A nanobody against an NTF2 family protein, mutation by mutation

Our target is a protein of the nuclear transport factor 2 family from Gammaproteobacteria, possibly a single domain of a longer chain. Its site brings together helices, strands and loops, and our binder is a nanobody of 117 residues.

The target sequence: MKSGMFEPTKEQQQEIYDWFAKYDELTKAFKFEAMADRGLFPMYVITDDSTGNGVTRTWSRNDFITSMKSAMENTPEDIEYNMTRTPYMINANVAIVLTEWRPQKDSDEGALKYADVLLKENGDWRFQTMIQGGWGDFL

The starting nanobody: QVQLQESGGGLVQPGGSLRLSCAASGFTFNFVTMRWYRQAPGEEREFVAFIDSSGSTTNYADSVKGRFTISRDNGKNTLYLQMNSLKPEDTAVYFCVANGIQGLMSWGQGTQVTVSS

We number each chain sequentially, without an antibody numbering scheme. The structures are models, so please take every effect on binding as a prediction rather than a measurement.

On the target, a helix offers Met68, Ala71 and Met72, and the strands offer Trp101, Tyr114, Asp116, Met130 and Gln132. The nanobody's CDR3 lies between them, while its other loops and framework meet target loops around Glu109 and Phe138. We compare each variant with the reference, meaning the best design so far.

We begin in CDR3 with glutamine 102 to asparagine. The glutamine packs against the target's Tyr114 and Met130, hydrogen bonds to Asp116, and uses its backbone to bond with Tyr114 and Gln132. Think of this mutation as a large downgrade to predicted binding. The variant finds no reliable pose, so we have no new contacts to inspect. Asparagine keeps the amide but is one carbon shorter, which suggests that reach matters here.

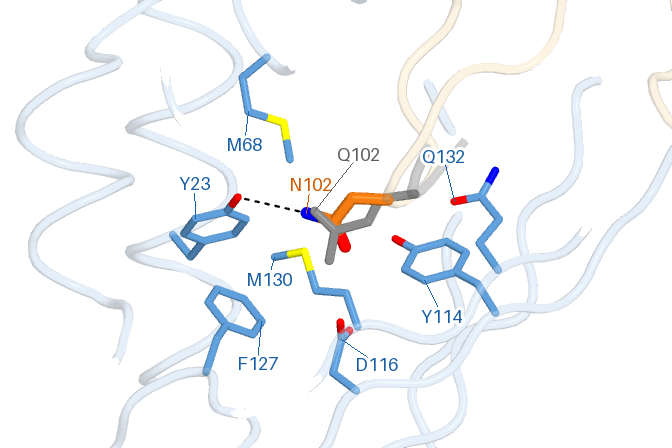
Glutamine 102 to asparagine near the target's Tyr114, Asp116 and Gln132, with the old side chain in gray, the new one in orange and target residues in blue. Here and below, any dashes link polar atoms that lie close in one sampled model; the text follows the consensus of the predictions, so the two can differ.

Now take glutamine 102 to proline, with the same contacts at stake. This likely makes the nanobody a far looser binder than the reference. Again the model cannot place it with confidence. Proline has no polar tip and no backbone amide hydrogen, and it constrains the loop, any of which could be responsible.

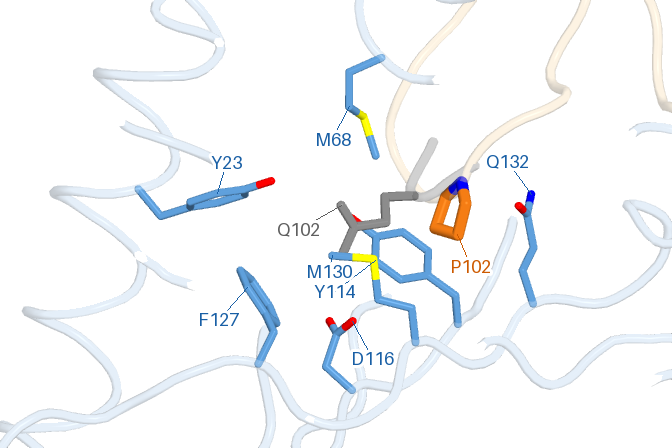
Glutamine 102 to proline, with the target's Tyr114, Asp116, Met130 and Gln132.

The next variant pairs asparagine 99 to tyrosine with glutamine 102 to alanine. Asn99, also in CDR3, rests against the target's Leu112. Compared with the reference, predicted binding is far worse, and no dependable pose emerges. Losing the glutamine side chain fits what we have seen, but the bulky tyrosine may contribute too. We keep the starting design.

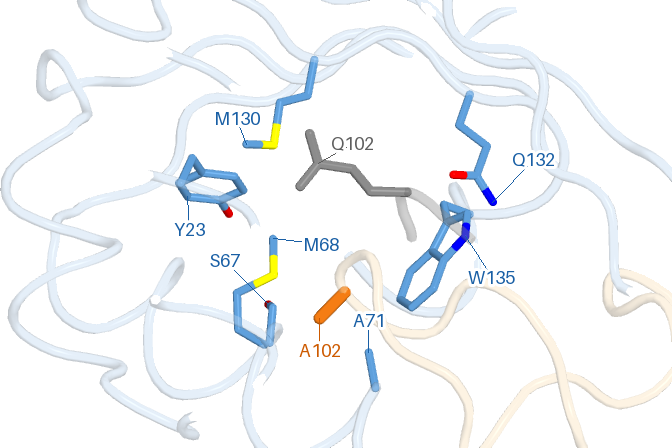
Glutamine 102 to alanine, with the variant laid onto the earlier pose near the target's Met68, Met130 and Gln132.

Over in CDR1, consider phenylalanine 31 to glycine. The ring lies against the target's Asp48, Asp49, Ser50 and Gly134. Here the predicted binding verdict is favorable, and this becomes our reference. Glycine only grazes the target's Gly134, Trp135 and Asp137, while the binder's Ser106 gains a hydrogen bond to the backbone of target Glu73. Perhaps an aromatic ring is a poor match for that acidic, polar patch, or glycine lets the loop settle more comfortably.

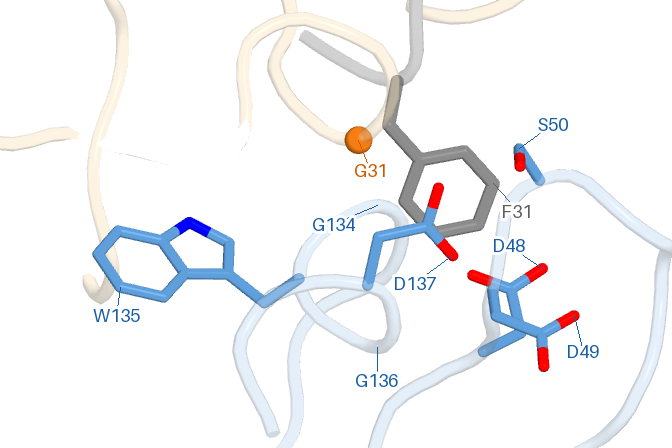
Phenylalanine 31 to glycine, beside the target's Asp48, Asp49, Ser50 and Gly134.

On that background come valine 32 to arginine in CDR1 and glycine 103 to isoleucine in CDR3. The valine just brushes the target's Gly134, and the glycine sits near Tyr81, Trp101 and Leu112 with little contact. The computed verdict is a gain, and both mutations go forward. Arg32 now lies against the target's Phe138, and Ile103 packs against Tyr81, Met83 and Trp101. Some CDR3 hydrogen bonds disappear, including the one from Gln102's backbone to target Tyr114. Filling a hydrophobic gap plausibly outweighs that cost, though we cannot divide the credit between the mutations.

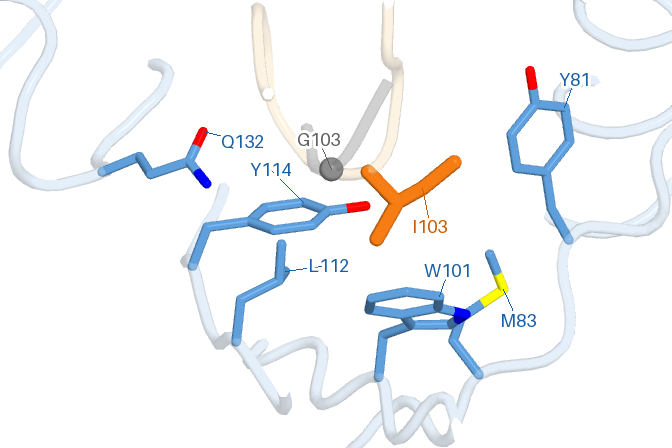
Glycine 103 to isoleucine, among the target's Tyr81, Met83 and Trp101.

Next we have glutamine 102 to arginine with leucine 104 to tryptophan. The glutamine still hydrogen bonds to the target's Asp116, and the leucine touches Ala71 and Met72. The predicted binding call is a gain, so the pair joins the reference. Arg102 forms a salt bridge with Asp116, keeping the packing against Tyr114 and Met130 and the backbone bond to Gln132. Trp104 extends the leucine's footprint to the target's Thr27, Met68 and Thr75. Either the charge pairing or the broader hydrophobic cover could explain the result.

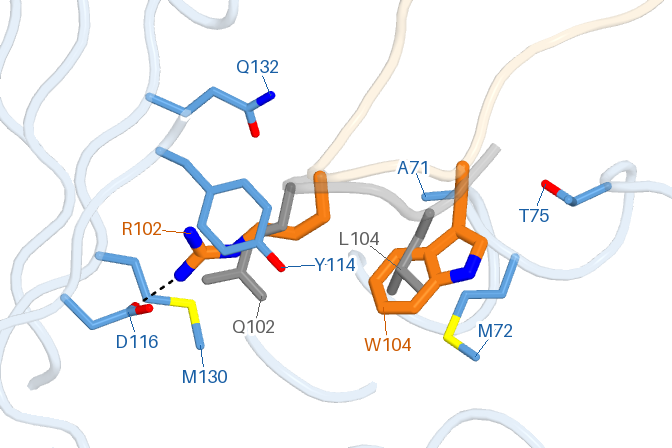
Glutamine 102 to arginine and leucine 104 to tryptophan, with the target's Ala71, Met72, Tyr114 and Asp116.

Back in CDR1 is asparagine 30 to isoleucine, where the old residue makes only glancing contact with the target's Ser50. Think of this as a neutral mutation for predicted binding. Isoleucine makes the same faint contact, so the position probably contributes little either way. The asparagine stays.

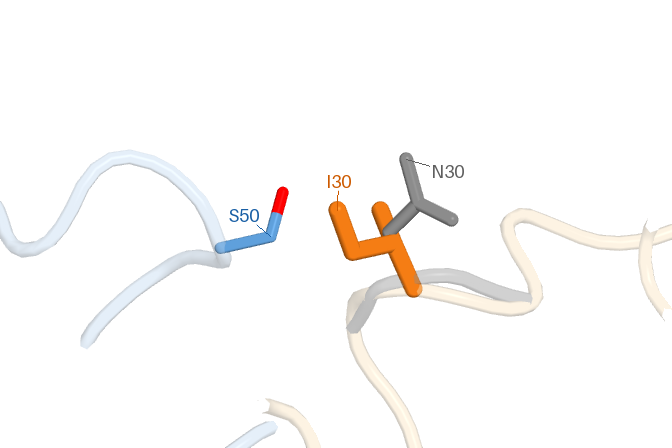
Asparagine 30 to isoleucine, next to the target's Ser50.

Nearby is threonine 33 to glycine, at a residue with no consistent target contact. This likely makes the nanobody a tighter binder, and we carry it forward. The glycine has no consistent contact either, so the contacts do not explain the result. An effect on loop shape is possible, but that is a guess.

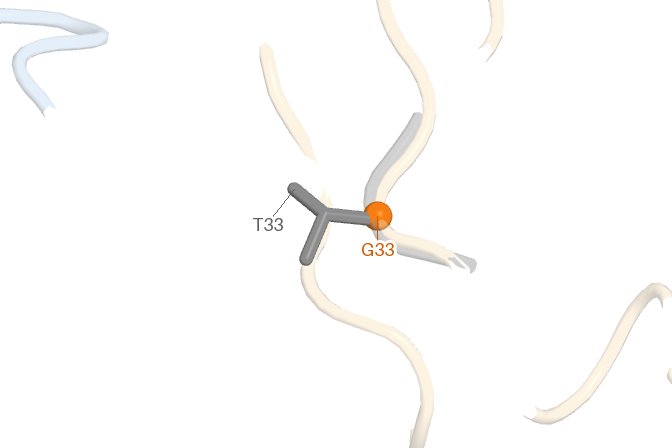
Threonine 33 to glycine, with no target residue close enough to draw.

Now combine arginine 35 to threonine with arginine 102 to leucine. Arg35, in CDR1, hydrogen bonds to the backbone of target Gly110, and Arg102 holds the salt bridge to Asp116. Against the reference, modeled binding comes out far worse, with no trustworthy pose. Removing polar anchors from separate parts of the interface may be too much at once.

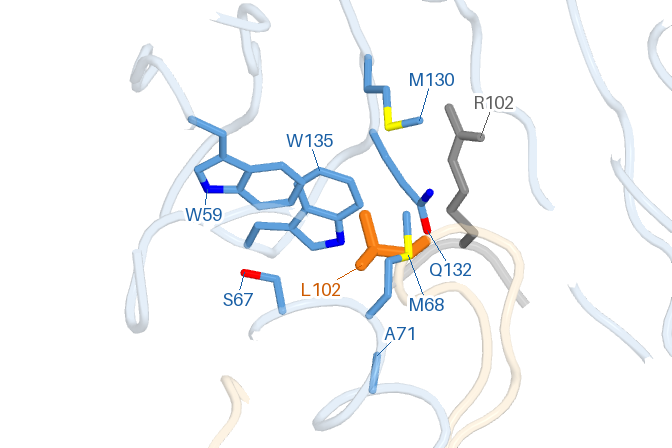
Arginine 102 to leucine, with the target's Met68, Met130, Gln132 and Trp135.

Another variant joins glycine 31 to asparagine with phenylalanine 50 to leucine. The glycine skims the target's Ser50, Gly134 and Asp137, and the CDR2 phenylalanine skims Gly110. Looking at this pair, the predicted verdict is unfavorable. Asn31 packs against target Asp137 and bonds to its backbone, while Leu50 remains marginal. But the binder's Thr28 loses its contact with Asp137, and other contacts shift around target Gln104 and Glu109. A new hydrogen bond, it seems, need not pay for the rearrangements that accompany it.

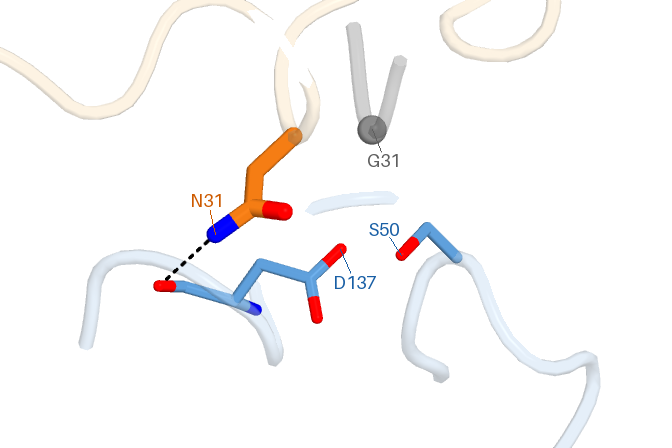
Glycine 31 to asparagine, near the target's Ser50 and Asp137.

Glycine 31 to asparagine also appears with tryptophan 104 to isoleucine. The glycine has those same light contacts, and the tryptophan spans the target's Thr27, Met68, Ala71, Met72 and Thr75. The computed verdict is a loss. Asn31 again meets Asp137, and Ile104 keeps the helix contacts but misses Thr75. The smaller side chain may cover too little, although Asn31, now seen in a second losing variant, is equally suspect.

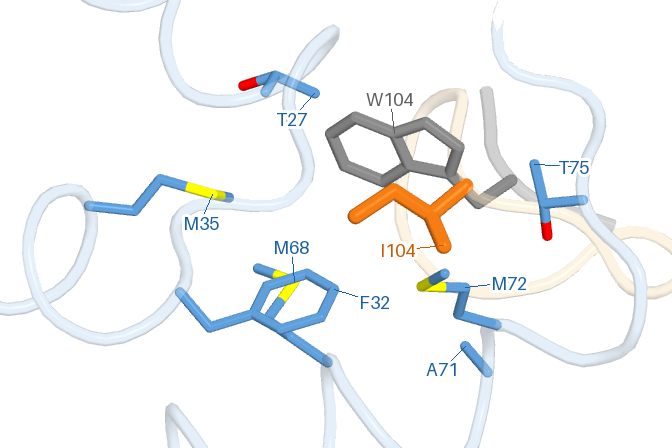
Tryptophan 104 to isoleucine, among the target's Thr27, Met68, Ala71, Met72 and Thr75.

Consider isoleucine 101 to tryptophan with arginine 102 to histidine. The CDR3 isoleucine nestles against the target's Ser67, Met68, Ala71, Trp135 and Phe138, next to the arginine's salt bridge. The predicted binding call is a large loss. The new tryptophan reaches the target's Val45, Trp59, Met130 and Gln132, giving up Ser67, Ala71 and Phe138. His102 retains its packing and backbone bond but does not engage Asp116. Crowding by the ring and the missing salt bridge are both plausible causes.

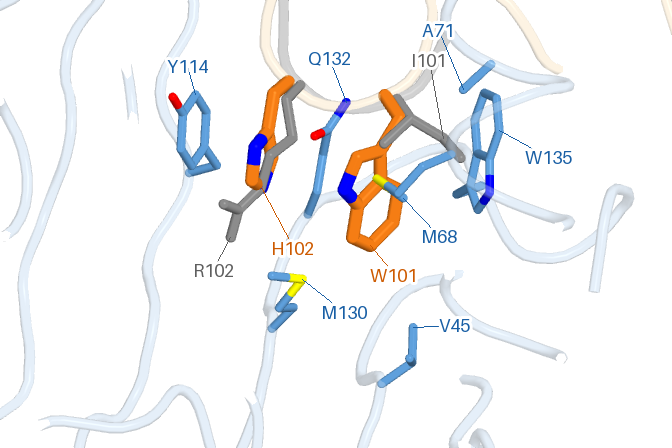
Isoleucine 101 to tryptophan and arginine 102 to histidine, with the target's Val45, Met68, Tyr114 and Trp135.

Then come arginine 102 to glutamine and tryptophan 104 to leucine, restoring the original residues at the salt bridge and the broad helix contact. Think of this as a downgrade to predicted binding. Gln102 returns to a hydrogen bond with the target's Asp116, and Leu104 falls short of Thr75. That supports the arginine and tryptophan as a pair, even with Gly33 present, without telling us which matters more.

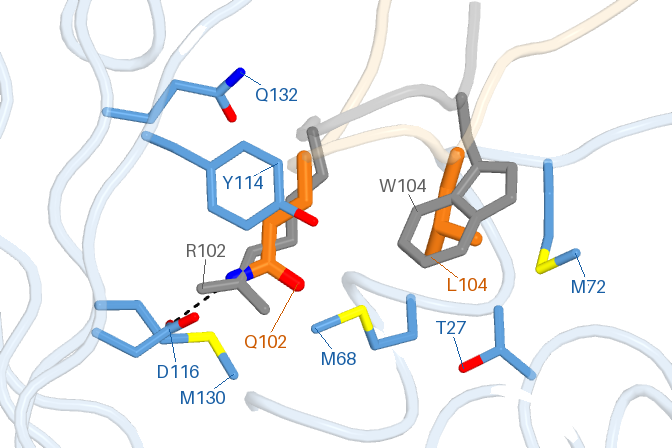
Arginine 102 to glutamine and tryptophan 104 to leucine, with the target's Met68, Met72, Tyr114 and Asp116.

In CDR2 we have asparagine 59 to alanine. The asparagine touches the target's Glu109 and Gly110 and hydrogen bonds to the latter's backbone. This likely leaves the nanobody neither tighter nor looser. Alanine keeps only the Glu109 contact, and the binder's Arg45 picks up a backbone hydrogen bond to target Asp78. The asparagine's bond appears dispensable or easily offset, and the reference stands.

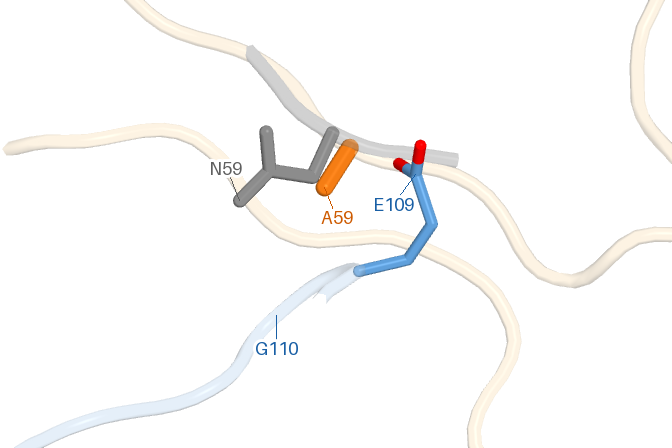
Asparagine 59 to alanine, beside the target's Glu109 and Gly110.

Now take arginine 102 to leucine alone, replacing the residue that pairs with the target's Asp116 and packs against Tyr114 and Met130. Compared with the reference, predicted binding is worse. Leucine packs against Met68, Tyr114 and Trp135 and keeps the backbone bond to Gln132, but hydrophobic contact apparently cannot replace the salt bridge. This loss is milder than when threonine 35 came with it, which suggests that the binder's Arg35 matters too.

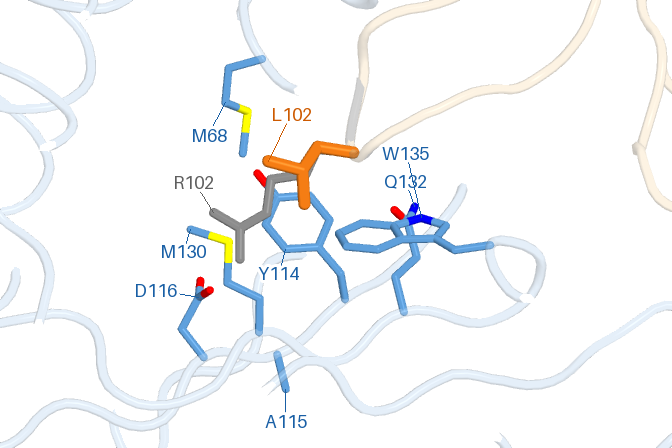
Arginine 102 to leucine, with the target's Met68, Tyr114, Asp116 and Trp135.

Our best design, then, carries Gly31, Arg32, Gly33, Arg102, Ile103 and Trp104. It is predicted to bind far better than the start, and its interface is modeled with confidence.

Its sequence: QVQLQESGGGLVQPGGSLRLSCAASGFTFNGRGMRWYRQAPGEEREFVAFIDSSGSTTNYADSVKGRFTISRDNGKNTLYLQMNSLKPEDTAVYFCVANGIRIWMSWGQGTQVTVSS

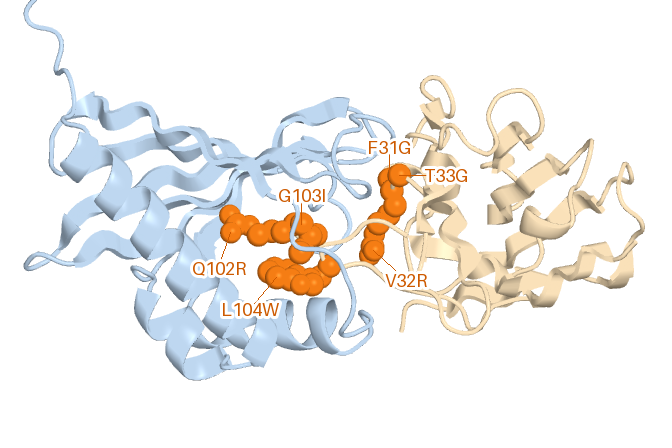
The final complex, with the target in pale blue, the binder in pale orange and the side chains that differ from the start as orange spheres.

So what does this target want? The predictions favor a CDR3 with a long polar side chain at 102, ideally arginine among those tried, reaching the target's Asp116 from within hydrophobic neighbors. The favored arrangement has Ile101 against the target's Met68 and Trp135, Ile103 against Tyr81, Met83 and Trp101, and Trp104 across the helix face, though none of these was tested alone.

In CDR1, the predictions favor glycine at 31 and 33, Arg35 bonded to the backbone of target Gly110, and possibly Arg32 against Phe138. Binder positions 30 and 59 tolerate the mutations tried. What the models argue against is a short, rigid or nonpolar residue at 102, a phenylalanine at 31 and, more tentatively, asparagine at 31, extra bulk at 101 or a smaller side chain at 104.